The target is the superoxide response transcriptional regulator SoxS from Enterobacterales.

Target sequence: MSHQQIVQTLIEWIDEHIDQPLNIDVVARKSGYSKWYLQRMFRQVMHQTLGDYIRQRRLSMAAVELRTTQRPIFDIAMDLGYVSQQTFSRVFRREFDRTPSDYRHQISA

Starting nanobody sequence: DVQLQESGGGLVQAGGSLRLSCAASGSISDIFYMGWWRQAPGKEREFVARIFSSGFTSLADSVKGRFTISIDSAENTLALQMNRLKPEDTAVYYCFAYRGRDYWGQGTQVTVSS

In silico complex, binder last:
């Protein structure tokens, strides 16, 4: 199986389990690969760390939910595996330079 | 195997917008993702944005909320819409595709004047 195929399968699994605690240890146990090998292969294919991918994936999903639904921000945060809305808001603000509430109500450019 | 050709670069005033395009040809049916990297003078090449074949997108922290990446599957054309441009966005922008290995375009210059 090529590195691309392994990473593609891994990404699909991550998407299916995005609401769960995900870290390199969990992913390594499910895949049967060492943490070192997974990170190396992921960097080769993706040019970023697994942790960065998961964080970006969750925030991307959150951004879509904020702009396309009226779901409570608390529910969006919990469904994406954040331990609290406060944690989610802090991470989101760092990445989007605005709060989830401000992002949701911003008029698109 | 995969050929990438960028267009749309140029000079723009701060606060302005540009749209970059990248036409992909060759063996493109198995492309895992496409994206944009950029390199400013004296700096390392850095990630800007990518879009997976699934439609999932990812953007660098520095461009979130300002840039949008999309793909026109009918024309096999990757686009980067860049809004509210800042002088810090000045760089050569490279189209990128991953299909078993890295494929890079030749780059297009974007210059944002203050």
């Amino acid at each position: 199986m090529s590195h691309q195929q392994i990473v593609q399968t891994l990404i699909e699994w991550i998407d299916e389990h995005i609401d769960q605690p995900l870290n390199i240890d969990v992913v390594a146990r499910k895949s049967g690969y060492s943490k070192w090998y997974l990170q190396r292969m992921f960097r080769q294919v993706m040019h970023q760390t697994l942790g960065d991918y998961i964080r970006q994936r969750r925030l991307s999903m959150a951004a879509v939910e904020l702009r396309t639904t009226q779901r409570p921000i608390f529910d969006i945060a919990m469904d994406l595996g954040y331990v609290s809305q406060q944690t989610f808001s802090r991470v989101f603000r760092r990445e989007f330079d605005r709060t989830p509430s401000d992002y949701r109500h911003q008029i698109s450019a | 195997d995969v050929q990438l050709q960028e267009s749309g670069g140029g000079l723009v005033q701060a606060g302005g917008s540009l749209r970059l395009s990248c036409a992909a040809s060759g063996s493109i049916s198995d492309i895992f993702y496409m994206g944009w990297w950029r390199q400013a003078p004296g700096k390392e090449r850095e990630f800007v944005a990518r879009i997976f074949s699934s439609g999932f997108t990812s953007l660098a922290d520095s461009v979130k909320g300002r840039f949008t990446i999309s793909i026109d599957s009918a024309e096999n054309t990757l686009a980067l819409q860049m809004n509210r441009l800042k002088p810090e966005d000045t760089a050569v922008y490279y189209c990128f595709a991953y299909r078993g290995r890295d494929y890079w375009g030749q780059g297009t210059q974007v210059t944002v004047s203050s």

All structures and effects on binding reported here come from computation, not experiment.

## Variant 1

Binding after F32R+F56Y+G100Y is predicted to deteriorate sharply, with no reliable pose. In the starting nanobody, which remains the template, F32 rests against SoxS Q4, V7, Q8, I11, V45 and M46. Binder F56 lies against target Y53, R57 and S60, and the binder's G100 backbone hydrogen-bonds to target Q4. A charged arginine probably suits the largely nonpolar patch around position 32 poorly, although any of the mutations could contribute.

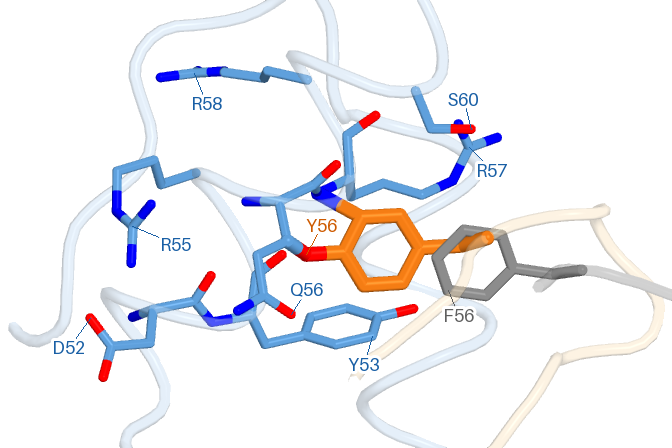
F56Y near SoxS Y53, Q56, R57 and S60, with the old side chain gray, the new one orange and target residues blue. Dashes in these pictures mark polar contacts in a single prediction; the text follows the consensus of the predictions, so the two can differ.

## Variant 2

The sequence containing F52L+F96Y is expected to bind far more loosely and cannot be placed with confidence. In the template, F52 contacts SoxS M46 and Y53, while F96 only grazes target H47. Leucine may lack the flat surface that suits methionine and tyrosine neighbors, or the added hydroxyl at 96 may be hard to accommodate.

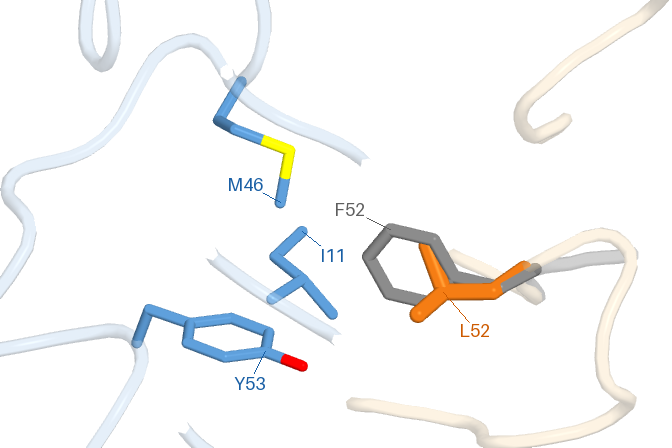
F52L overlaid on the template pose, beside SoxS I11, M46 and Y53.

## Variant 3

F96G+D102E amounts to a large predicted downgrade, leaving the binding geometry uncertain. Glycine removes the binder's ring beside SoxS H47, and glutamate lengthens the side chain that hydrogen-bonds to that same histidine. The charge is conserved, so altered reach or a more flexible CDR3 loop could be responsible.

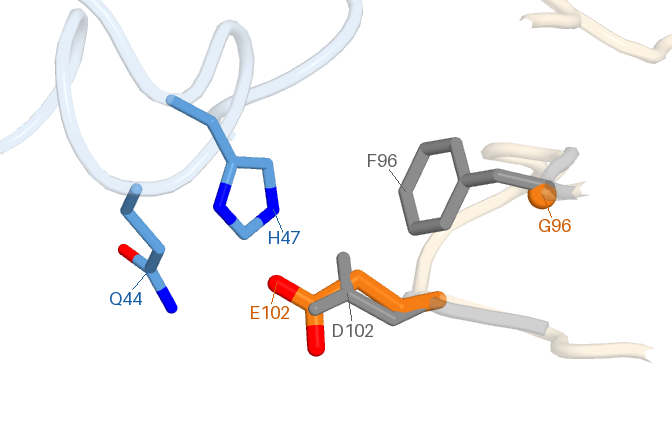
F96G and D102E superimposed on the template pose, near SoxS Q44 and H47.

## Variant 4

F52Y+G100Q strengthens predicted binding, and this variant becomes the template. Binder Y52 keeps the packing against SoxS M46 and Y53 and adds a hydrogen bond to target Q48, which binder R50 gives up. Q100 retains the backbone bond to target Q4. Elsewhere, binder Y33 gains a bond to the target's M46 backbone, and binder F96 settles against target H47. Adding a hydroxyl while keeping the ring plausibly helps, but its effect is not separated from that of G100Q.

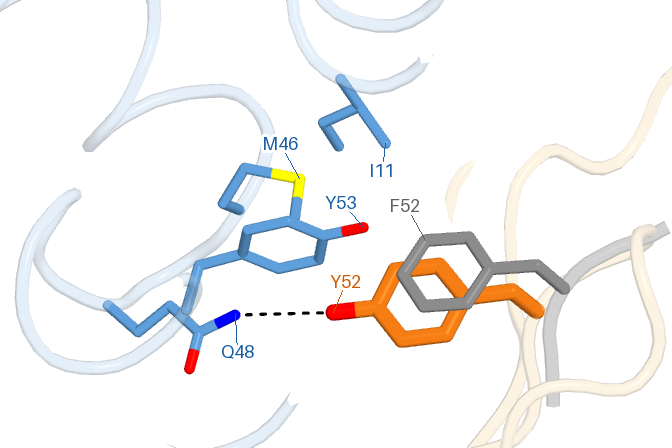
F52Y with SoxS I11, M46, Q48 and Y53.

## Variant 5

Modelled binding after Y33H+R99S+D102E deteriorates greatly, and no dependable pose emerges. Template Y33 hydrogen-bonds to the backbone of SoxS V45 and M46, which the shorter histidine may not reach. Binder R99 has only marginal contact with target Q4. D102E appears in a second poor variant, casting suspicion on it without isolating it.

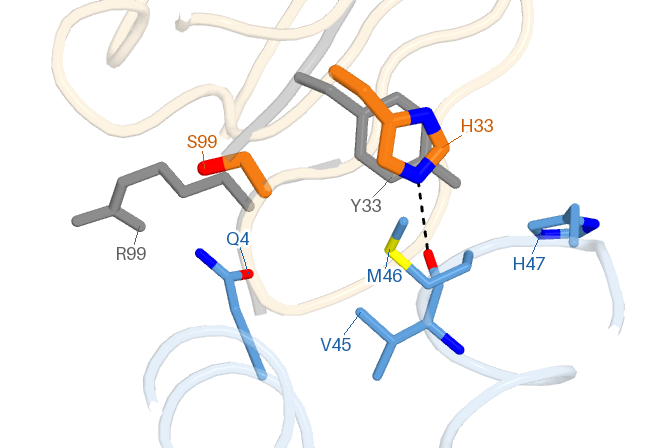
Y33H and R99S with SoxS Q4, V45, M46 and H47.

## Variant 6

With Y52F+F56L, the nanobody is predicted to bind much more loosely, in no well-defined orientation. Y52F removes the hydroxyl that bonds to SoxS Q48. F56L removes a ring spread across target Y53, Q56, R57 and S60, a stretch of helix that leucine probably covers less well.

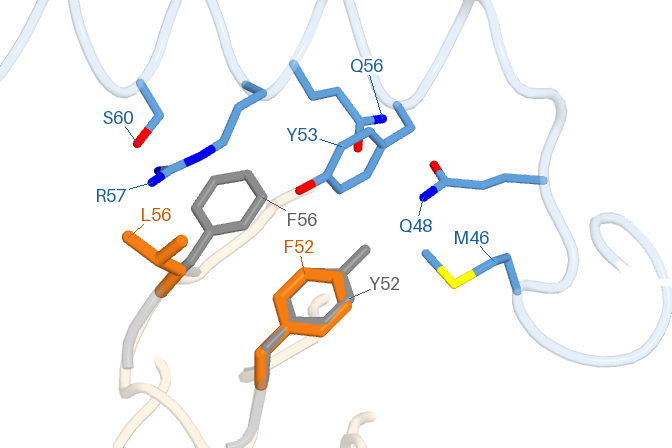
Y52F and F56L laid onto the template pose, with SoxS M46, Q48, Y53, Q56, R57 and S60.

## Variant 7

D30Q+T57L represents a downgrade to computed binding. The backbone of binder D30 hydrogen-bonds to SoxS Q4, whereas Q30 only brushes that residue. Binder position 57 has no persistent target contact in either the template or the variant. Because the lost bond comes from the main chain, a shift in the CDR1 loop is a possible explanation.

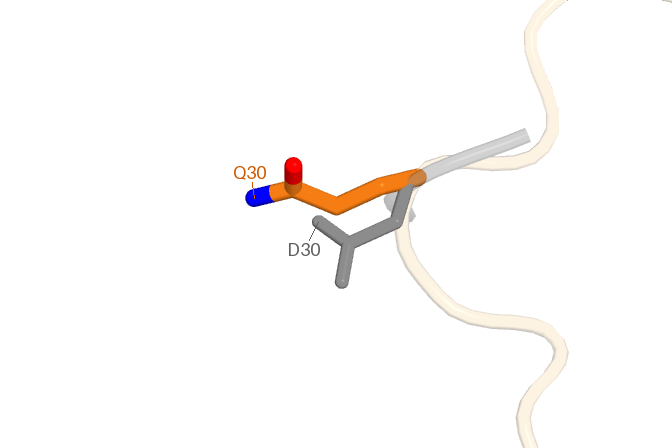
D30Q, with no SoxS residue near enough to be drawn.

## Variant 8

Y33W+L59V strengthens modelled binding, and both mutations enter the template. Binder W33 keeps the bond to the SoxS V45 backbone and loses the one to M46, but its larger ring packs against target H47 as well as M46. L59V ends a faint contact with target E95, and binder S58 loses its bond to target Q56. Broader packing may offset the lost bonds, though the contacts do not clearly explain the gain.

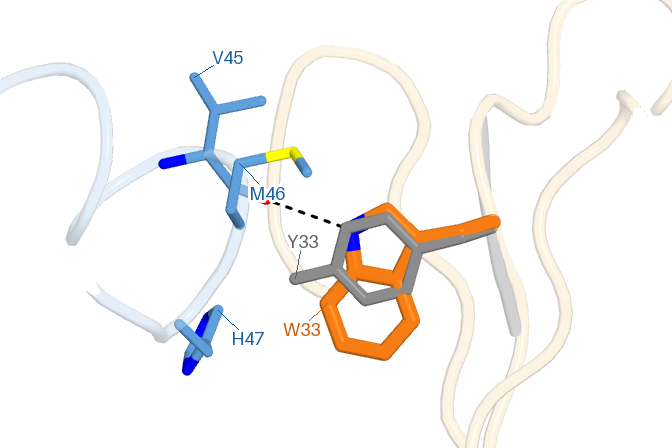
Y33W beside SoxS V45, M46 and H47.

## Variant 9

Predicted binding after I28T+W33Y+S58Q improves, making this the new template. Where binder S58 scarcely reaches SoxS Q56, Q58 packs against it and hydrogen-bonds to both target Q48 and Q56. The restored Y33 regains its bond to the target's M46 backbone and gives up the packing on H47. Binder position 28 makes no lasting contact before or after. The longer reach of glutamine and its amide, which both donates and accepts hydrogen bonds, offer a likely but unisolated explanation.

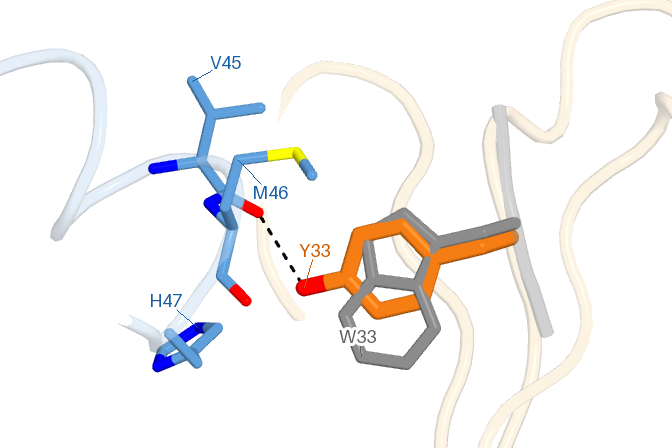
W33Y beside SoxS V45, M46 and H47.

## Variant 10

The sequence carrying R50Y+R99D is computed to bind far more loosely. Binder R50 hydrogen-bonds to the backbone of SoxS M46, while Y50 merely skims target M46, H47 and Q48. Binder position 99 stays marginal to target Q4, but the bond from the binder's D30 backbone to that glutamine disappears. A rigid tyrosine probably cannot replace the flexible arginine as a donor to the backbone carbonyl, and the charge reversal at 99 may also matter.

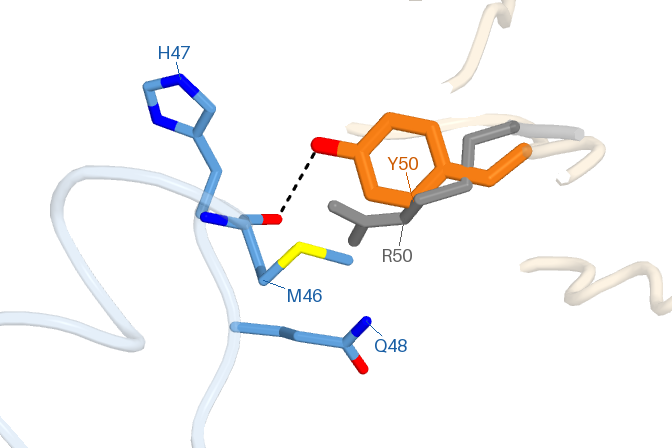
R50Y with SoxS M46, H47 and Q48.

## Variant 11

F32Y+D102I is a severe predicted downgrade and yields no trustworthy pose. Tyrosine keeps the ring at binder position 32 but may bury a hydroxyl against SoxS V7, I11, V45 and M46. Isoleucine's side chain cannot reproduce the hydrogen bond from binder D102 to target H47. Either mismatch in polarity could account for the loss.

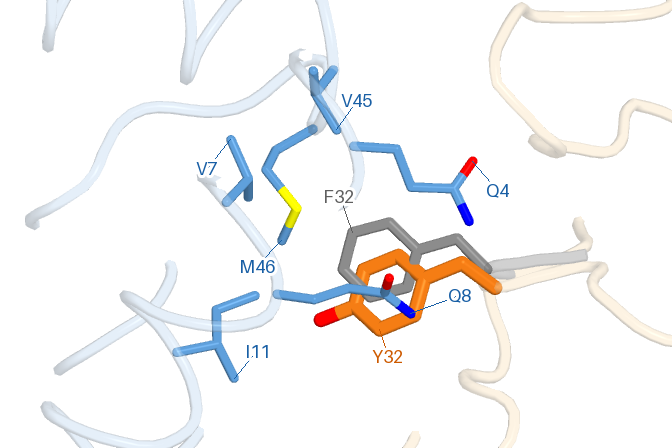
F32Y overlaid on the template pose, among SoxS Q4, V7, Q8, I11, V45 and M46.

## Variant 12

Y33F+Y98R greatly weakens expected binding, and the complex is not modelled with confidence. Phenylalanine lacks the hydroxyl available to binder Y33 for bonding to the SoxS V45 and M46 backbone. Y98R replaces a ring resting on target Q4 and V45 with a flexible, charged chain. Both plausibly loosen the hold around target V45.

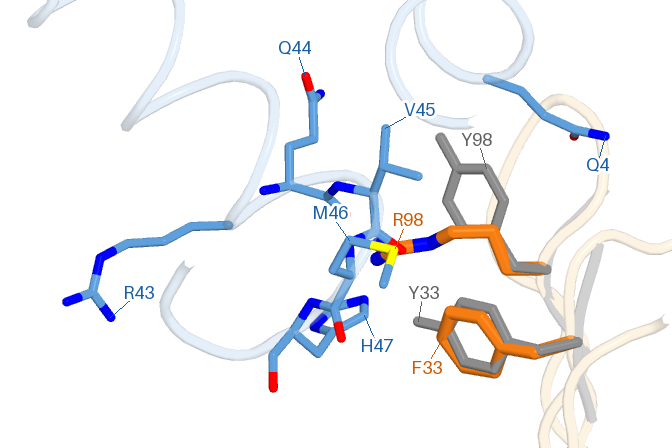
Y33F and Y98R superimposed on the template pose, near SoxS Q4, Q44, V45 and M46.

## Variant 13

Computed binding after F32T+F96Y deteriorates steeply, without a credible pose. The small, polar threonine probably leaves bare much of the SoxS surface that binder F32 covers. F96Y alters a ring that now lies against target H47, and it also occurs in variant 2, so it may share responsibility.

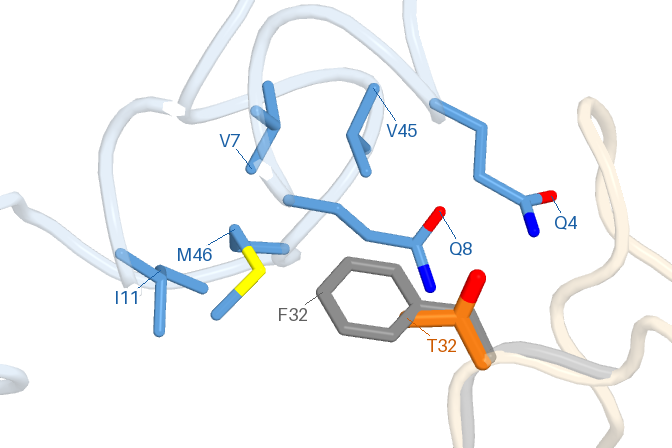
F32T laid onto the template pose, among SoxS Q4, V7, Q8, I11, V45 and M46.

## Variant 14

The sequence containing D30H+F96W+D102L is predicted to bind much more loosely, and its placement is unresolved. Beside SoxS H47, tryptophan adds bulk and leucine removes a hydrogen-bonding carboxylate. D30H may also disturb the binder's backbone bond to target Q4. These effects cannot be told apart.

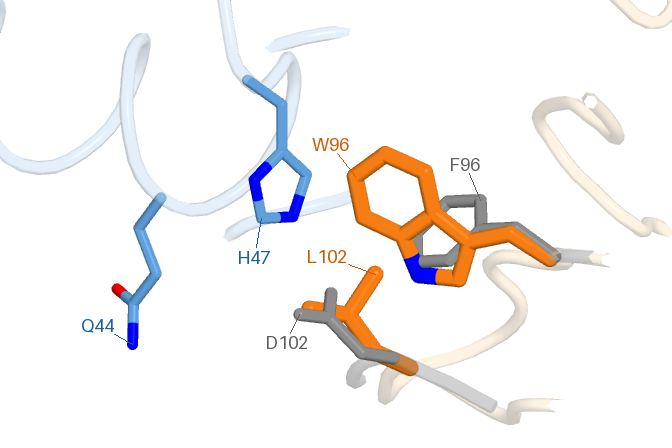
F96W and D102L overlaid on the template pose, near SoxS Q44 and H47.

## Variant 15

F56M+Y98W is a major downgrade to modelled binding, again with no reliable pose. Methionine replaces the binder ring lying along SoxS Y53, Q56, R57 and S60, and tryptophan enlarges the ring against target Q4 and V45. Both replacements are hydrophobic, which suggests that shape matters at one or both sites.

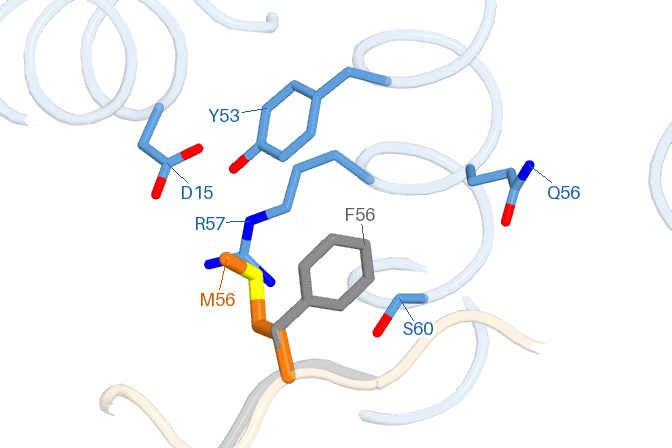
F56M superimposed on the template pose, with SoxS D15, Y53, Q56, R57 and S60.

## Variant 16

Y52F+D102Q weakens predicted binding by a wide margin. Binder F52 still contacts SoxS M46 but loses target Y53 and Q48, and binder Q102 makes only glancing contact with target H47 in place of a hydrogen bond. Binder Y33 loses its bond and packing with target M46, and binder Q58 no longer packs against target Q56. Binder R50 regains its bond to target Q48, apparently without compensating. The spread of losses suggests that the original hydroxyl, carboxylate or both help seat the wider interface.

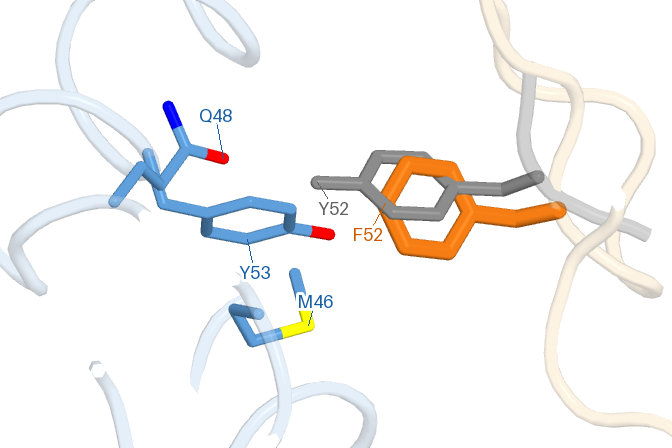
Y52F with SoxS M46, Q48 and Y53.

## Final design

Variant 9 is the best design overall and is predicted to bind far better than the starting nanobody, with moderate confidence in its modelled interface. It carries I28T+F52Y+S58Q+L59V+G100Q.

Final sequence: DVQLQESGGGLVQAGGSLRLSCAASGSTSDIFYMGWWRQAPGKEREFVARIYSSGFTQVADSVKGRFTISIDSAENTLALQMNRLKPEDTAVYYCFAYRQRDYWGQGTQVTVSS

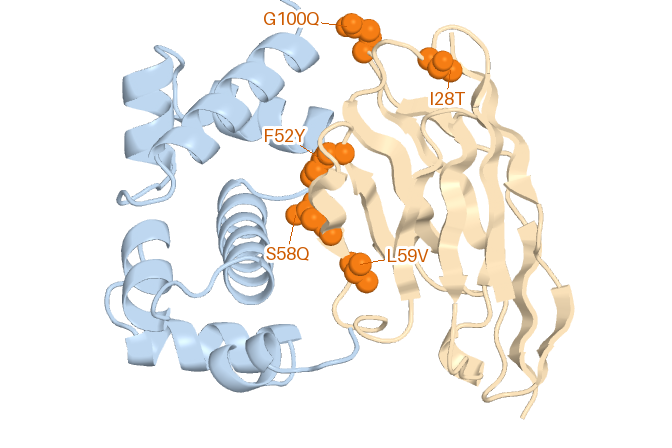
The final complex, with SoxS pale blue, the nanobody pale orange and side chains that differ from the start as orange spheres.

## What the predictions favor

The predictions favor a binder with aromatic packing bordered by hydrogen bonds, although every mutation is tested in combination and single-position preferences remain inferences. Binder F32 covers the patch around SoxS V7, I11, V45 and M46. Binder F56 lies along the target helix from Y53 to S60, F96 meets target H47, and Y98 meets target Q4 and V45. Binder positions 33 and 52 appear to need rings that also hydrogen-bond: tyrosine or tryptophan at 33 for the target's V45 backbone, and tyrosine at 52 for target Q48.

Among polar binder residues, the predictions favor R50 for the target's M46 backbone, Q58 for target Q48 and Q56, and the short, acidic D102 for target H47. Binder D30 and Q100 hold target Q4 through their backbones, and Q100 also bonds to target S2 in the final model. In the binder framework, W37 rests against target H47 and K64 forms a salt bridge with target E95.

Changes to avoid, on these predictions, are added polarity at binder position 32, loss of the ring at 52, 56, 96 or 98, removal of the hydrogen-bonding group at 33 or 52, and replacement of R50 or D102. Even conservative mutations such as F96Y, Y98W and D102E occur only in variants with much weaker predicted binding.